Mutations in a minibinder against dipeptidase E

The target was dipeptidase E from Gammaproteobacteria: MTANILLLSASREGDTPYLEHAVKLIQPLCGQTRQWIFIPYAGVGMSYDDYLEKVRTGLTDLPITIKGIHEFSDPIQAIKDADGIFVGGGNTFQLLNELYRYDLIHLIKEQVAEGKPYVGWSAGSNIAGQSIRTTNDMPIVEPPSFTAIGLVPFQLNPHYSNYQAPGHNGETRAQRLFEFTQVDPITPIIAIQEGSALRLTANKLTLIGDKVGYLFQGEQQEVELPAGSDLSQYMNL

The starting minibinder was: GKEELLEAFEEMYEEHREQFEDELEVMRELIEEYLESDGKGDAKELQRELRRIMSSQGDSAEFSLDMLYDEIEEYDEER

Backbone model:
Amino acid sequence: MTANILLLSASREGDTPYLEHAVKLIQPLCGQTRQWIFIPYAGVGMSYDDYLEKVRTGLTDLPITIKGIHEFSDPIQAIKDADGIFVGGGNTFQLLNELYRYDLIHLIKEQVAEGKPYVGWSAGSNIAGQSIRTTNDMPIVEPPSFTAIGLVPFQLNPHYSNYQAPGHNGETRAQRLFEFTQVDPITPIIAIQEGSALRLTANKLTLIGDKVGYLFQGEQQEVELPAGSDLSQYMNL
Amino acid sequence: GKEELLEAFEEMYEEHREQFEDELEVMRELIEEYLESDGKGDAKELQRELRRIMSSQGDSAEFSLDMLYDEIEEYDEER
């Protein structure tokens, strides 16, 4: 396996500048690459040009050029020609819908399996899992399928937190993920906190960052995954 | 300025109120307190608190919050 995948929970850690925390994590994937393609489709409420510029600014210290997929008339060829792929955050349903509309799901999976690096954050990480069934986003559009890119065979859950506002009686994040495990007790959910990431290099999956992650699978609920742990077992489902 | 920050928050509020009204009201209180101090409060502390509130809300909420970060930074720089 030649995969080089980085799945960031969020675009920021606490009060850090946009993508600043990620620069050190992305830099090893840059290697001899020169031009990466940015997929902005999750961005609702910001123009793709503005979103691209925000990403370029956040990643200005990396030795690469970043182009937006929207700048090309043929998105399939743009992905094939790029040295690496960035997929940004926003609404996960919108992102998935656009990836299906442009017929990019299988292409991205194939390109990454052949060694093209992939970096996602937020929705861009969610989309790398088995499906978007564990996203917390409002379903503002109906994609043709909930099946996502499948760079990893499990569900991701970025931004993991059980925060509840005072007086709020709704479900915690853990209670929502419990429901998934009742419908599908086999597929694991790996939940990661902001500032954390999952890194897959070759066949080794590692939890990156200083914070614990959490496993939900079958009867296992919110089981801690130590910071830095080897999670490669979840690649073999 | 104040007007731009409040406008950015109200846009976020309108977008997310159906799911996160309680969270958004806590955020409003924090932003108003910050603005009442004429920005003499700590903008980074405000940003950290706002992120903590929204961290369980999902990918779309984080995206919206990031645009609010920009307005907080701009307000802080203006004074």

Nothing was measured: all structures were predicted, and every statement about binding was inferred from them.

The first variant, G58H+S60H, was predicted to impair binding severely, and the starting design remained the incumbent. Binder G58, in the loop before helix 3, had grazed target N136, D137, H159 and R173, while binder S60 had hydrogen-bonded through its backbone to target G90 and D137. The variant could not be placed reliably on the target. Bulky rings may have crowded this turn, though neither mutation could be blamed individually.

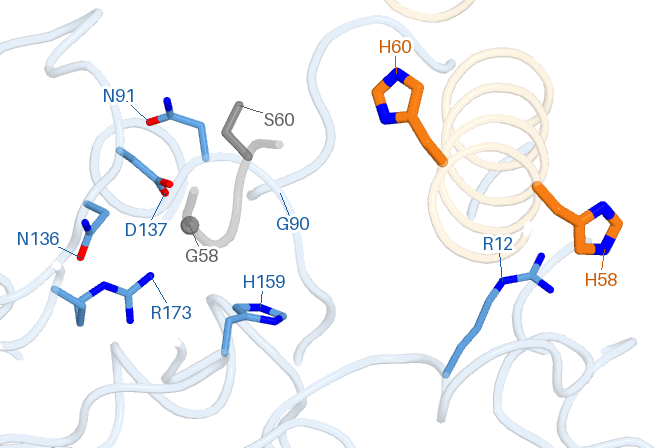
G58H+S60H laid onto the starting design's pose, with old side chains in gray, new ones in orange, and target residues including G90, D137 and H159 in blue. Each close-up shows one of several predicted models, with close polar atoms joined by dashes; the text counts only contacts that most of the models share.

With Q57H, predicted affinity fell, and the mutation was dropped. At the end of binder helix 2, glutamine had only brushed target N136 and R173, and histidine added just a glancing contact with target D137. These marginal contacts did not explain the loss.

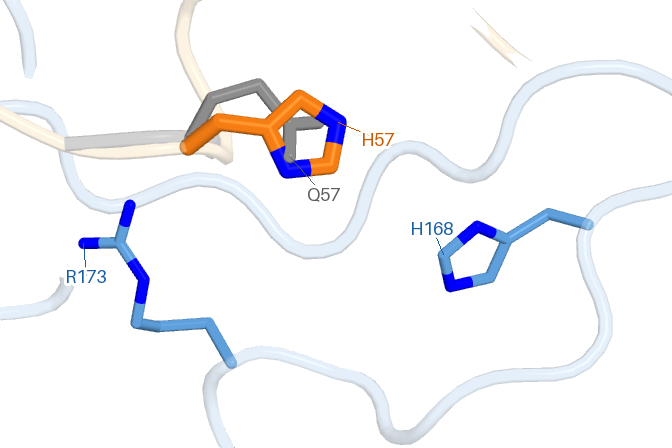
Q57H with target H168 and R173.

E62S was predicted to improve binding and became the incumbent. In helix 3, glutamate had hydrogen-bonded to target S11, S122 and H159, but lay near the negative charge of target E194. Serine simply rested against H159, while binder D66 exchanged a salt bridge with target K54 for a hydrogen bond to S11. Relief of charge repulsion plausibly outweighed the lost bonds.

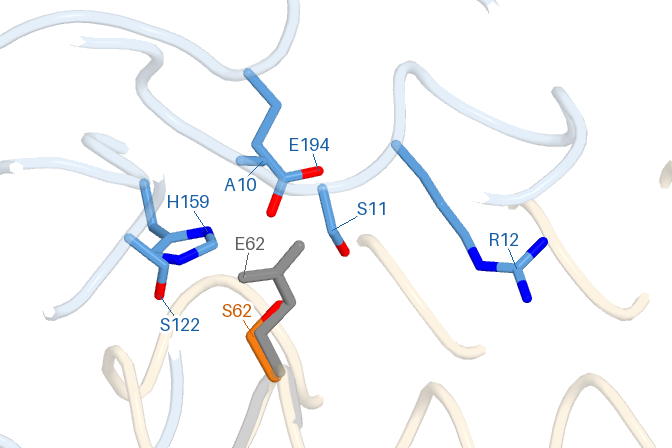
E62S among target S11, S122, H159 and E194.

The modelled interaction got stronger with D22P, which was carried forward. Aspartate in helix 1 had scarcely reached target G167 and H168, whereas proline nestled against both. Binder E23, R51 and Q57 also gained hydrogen bonds to the target backbone at A165, G14 and Y163, respectively. A compact, nonpolar ring apparently suited this target loop.

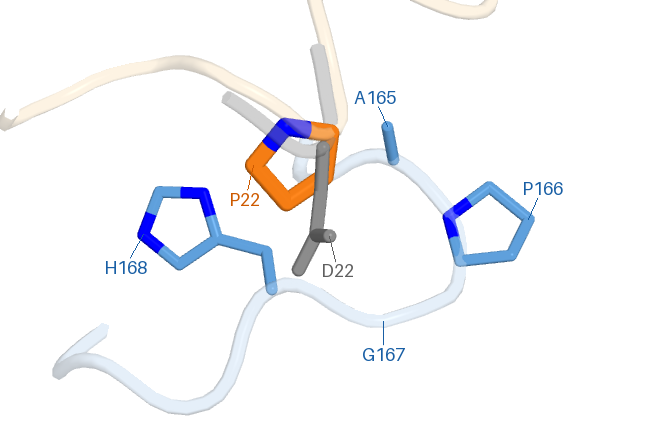
D22P beside the target loop from A165 to H168.

D59N+F63V was expected to be a weaker binder and was set aside. Asparagine kept most of aspartate's polar contacts and replaced a close like charge with a hydrogen bond to target D137. Valine still touched target G89 and G90 but lost the phenyl ring's reach to target G43, M46 and Y51. That lost packing seemed the likelier cause, although the pair did not separate the effects.

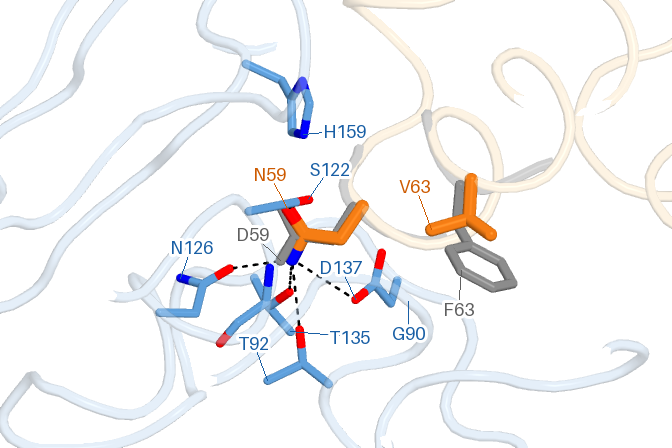
D59N+F63V with target G90, T92, S122, N126 and D137.

R52V left predicted affinity about the same and was not adopted. Both side chains lay against target Y163 from helix 2, suggesting that this contact needed neither arginine's length nor its charge.

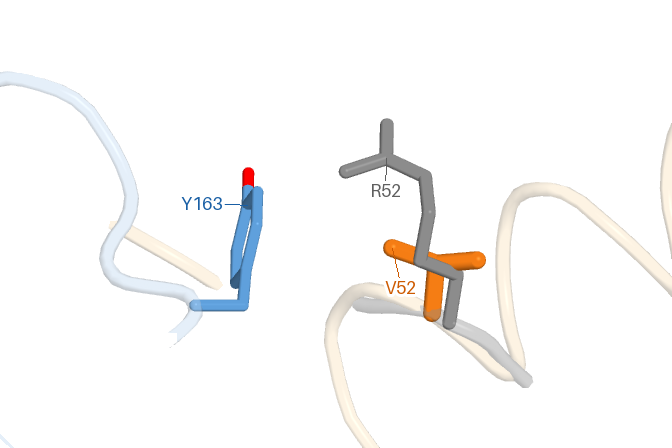
R52V next to target Y163.

P22F was predicted to weaken binding, so proline stayed. Phenylalanine touched target P166 as well as G167 and H168, but neighbouring binder E23 lost its packing against target A165 and H168 and its hydrogen bond to the A165 backbone. The larger ring seemed to win its own contact at its neighbour's expense.

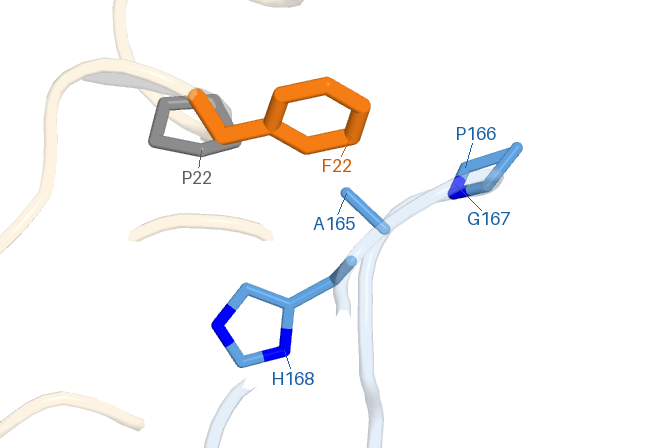
P22F with target A165, P166, G167 and H168.

The modelled interaction was essentially unchanged by Q47T, and the incumbent stood. Threonine in helix 2 settled against target D15, which glutamine had only skimmed, while binder Y69 lost its hydrogen bond to the backbone of target G14. These changes may have cancelled, or both may have mattered little.

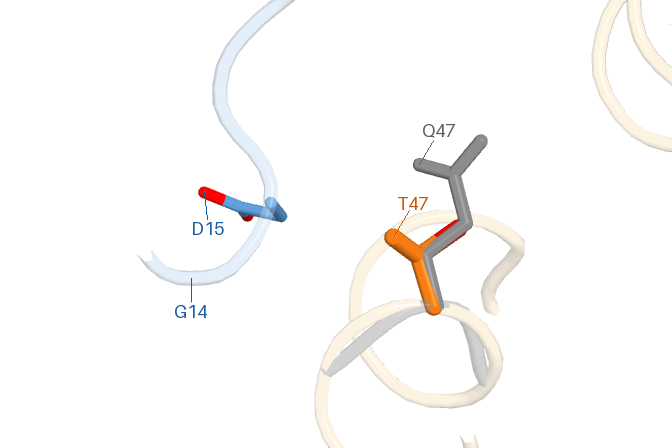
Q47T near target G14 and D15.

Predicted affinity fell with E23N+K44Y, and the pair was discarded. Binder E23 had hydrogen-bonded to target H168 and the backbone of target A165, while the shorter asparagine merely touched A165. Tyrosine at binder position 44 still met target D15, but without lysine's complementary charge, and binder R48 lost its packing on target G14 and D15. Either site could have accounted for the decline.

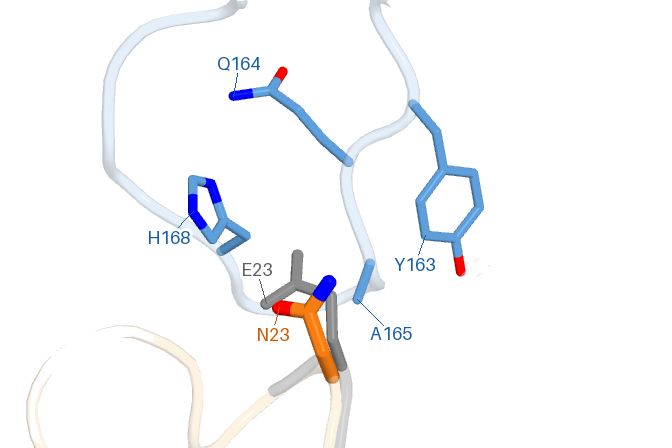
E23N, from E23N+K44Y, with target Y163, Q164, A165 and H168.

S56P was predicted to leave binding much as it was, and serine was retained. Proline preserved the backbone hydrogen bond to target R173 and added contact with target S161. Binder S55 gained a hydrogen bond to target H159, while binder R51 and Q57 lost theirs to the target backbone, in what looked like an even trade.

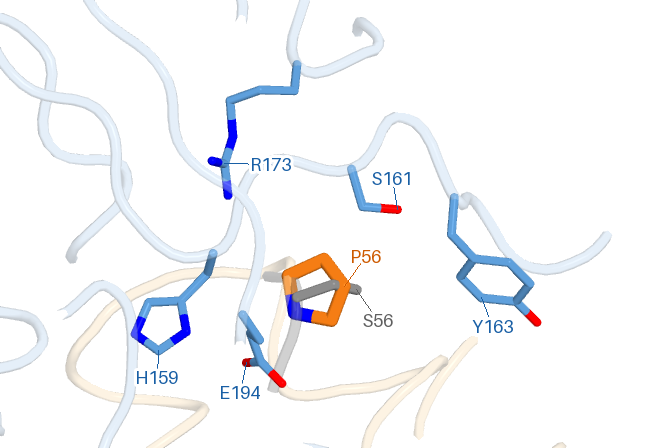
S56P among target H159, S161, Y163 and R173.

S60D made no appreciable difference to predicted affinity and was not kept. Aspartate maintained the backbone hydrogen bonds to target G90 and D137 and added bonds to target N91 and the backbone of target M138. It also brought a negative charge close to D137, which may have offset those gains.

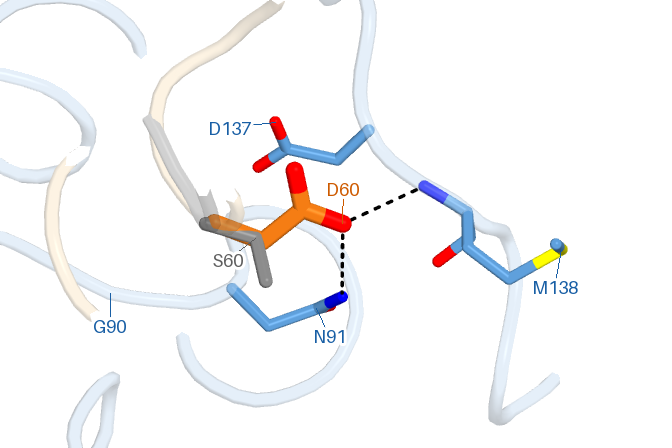
S60D with target G90, N91, D137 and M138.

Q19E was expected to bind about as well as the incumbent, which stayed in place. Glutamine and glutamate in helix 1 both leaned on target M138, a contact that probably depended more on their shared shape than on charge.

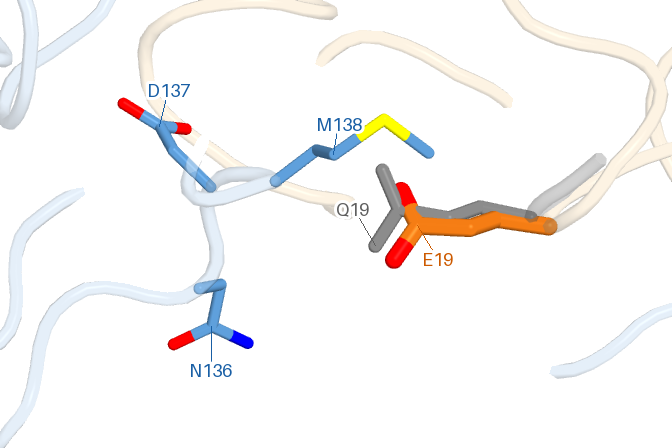
Q19E beside target N136, D137 and M138.

I53V+Y69I was predicted to strengthen binding, and both mutations entered the incumbent. Valine preserved isoleucine's contact with target Y163. Isoleucine at binder position 69 lay against target R12, as tyrosine had, but gave up the hydrogen bond to the backbone of target G14. Binder R51 moved its own hydrogen bond from the G14 backbone to that of R12. Smaller side chains may have allowed a better fit, but neither mutation could be credited alone.

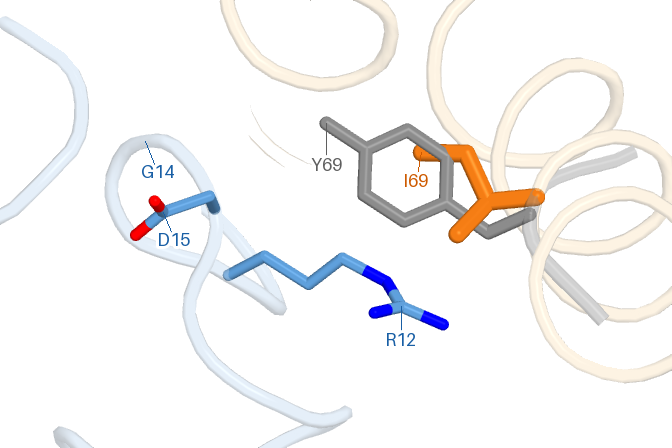
Y69I, from I53V+Y69I, with target R12, G14 and D15.

With R52L+D66L, the modelled interaction got weaker, and the variant was rejected. Binder L52 kept the contact with target Y163. Binder L66 touched target Y18, M46 and K54 but could not reproduce aspartate's hydrogen bond to target S11 or its salt bridge with target R12. Since position 52 had already tolerated valine, losing these polar bonds was the more probable cause.

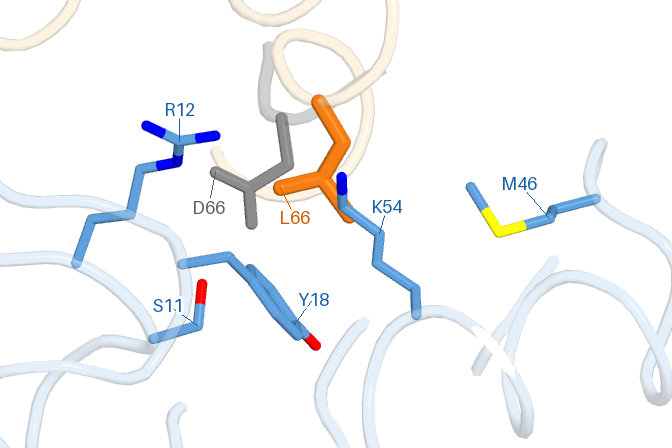
D66L, from R52L+D66L, among target S11, R12, Y18, M46 and K54.

Predicted affinity held roughly steady with D59S, which was not carried forward. Serine lost aspartate's hydrogen bonds to target T92, N126 and H159 while keeping those to target S122, A123 and D137. Removing a negative charge beside D137 may have compensated for the thinner network.

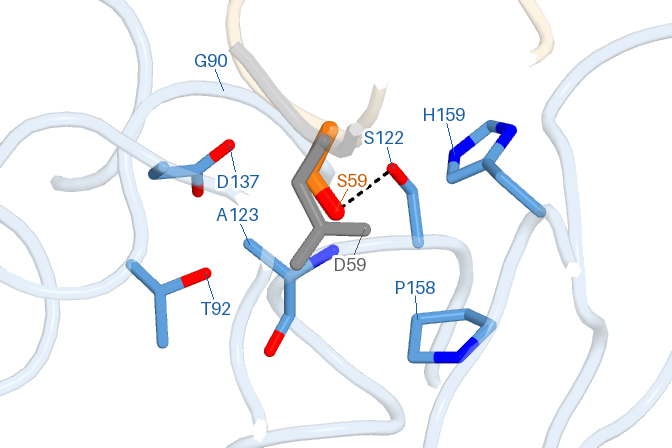
D59S with target T92, S122, A123, D137 and H159.

E11K was predicted neither to improve nor to impair binding noticeably, and the incumbent was retained. Glutamate in helix 1 had made no lasting contact with the target, whereas lysine hydrogen-bonded to the backbone of target G45. Such a bond may barely repay the cost of holding a flexible side chain still.

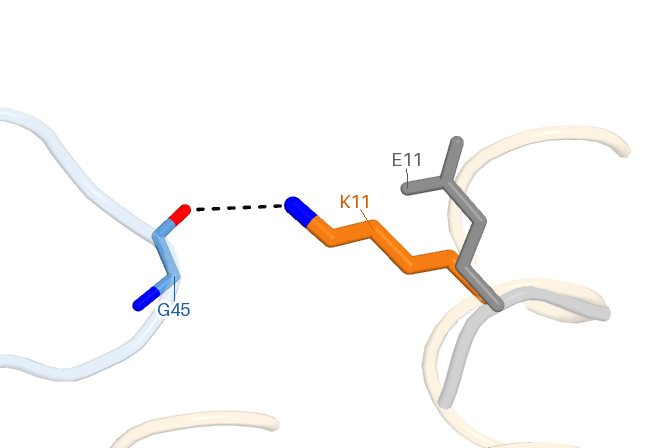
E11K near target G45.

The best design overall carried D22P+I53V+E62S+Y69I and was expected to be a far stronger binder than the start, with a confidently predicted interface. Its sequence was: GKEELLEAFEEMYEEHREQFEPELEVMRELIEEYLESDGKGDAKELQRELRRVMSSQGDSASFSLDMLIDEIEEYDEER

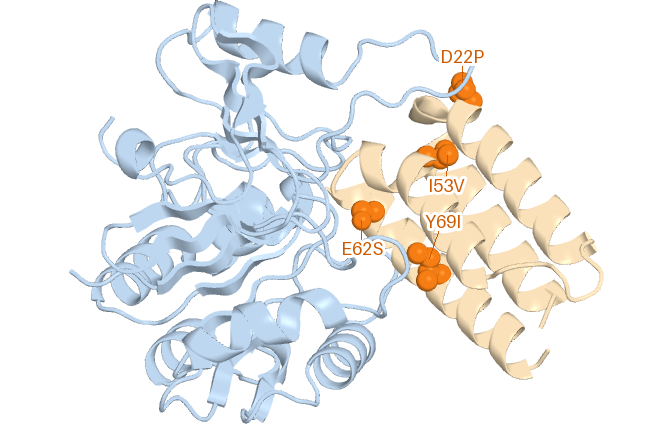
The whole final complex, with the target in pale blue, the binder in pale orange, and side chains that differ from the start as orange spheres.

The predictions favored a binder whose helix 3 combined nonpolar packing with well-placed acids. Aromatic F63 spanned target G43, M46, Y51, G89 and G90, while binder D66, D70 and E73 formed salt bridges with target R12. Binder position 62, near target E194, did better with a small neutral side chain. Binder positions 59 and 60 accepted either serine or aspartate, perhaps because extra hydrogen bonds were balanced by repulsion from target D137.

On helix 1, the models preferred compact proline at position 22, beside a glutamate at 23 that reached target A165 and H168. Helix 2 presented basic K44 and R48 to target D15, and R51 to target E194. Modest aliphatic side chains at binder positions 53 and 69, against target Y163 and R12, were favored as a pair.

The predictions argued against histidine at binder position 57 and phenylalanine at 22. With less certainty, because the mutations came in pairs, they also argued against adding bulky rings at 58 and 60, shrinking F63, or removing the charges of E23, K44 and D66. An added contact was seldom enough to raise predicted affinity when it disturbed a neighbour or brought like charges together.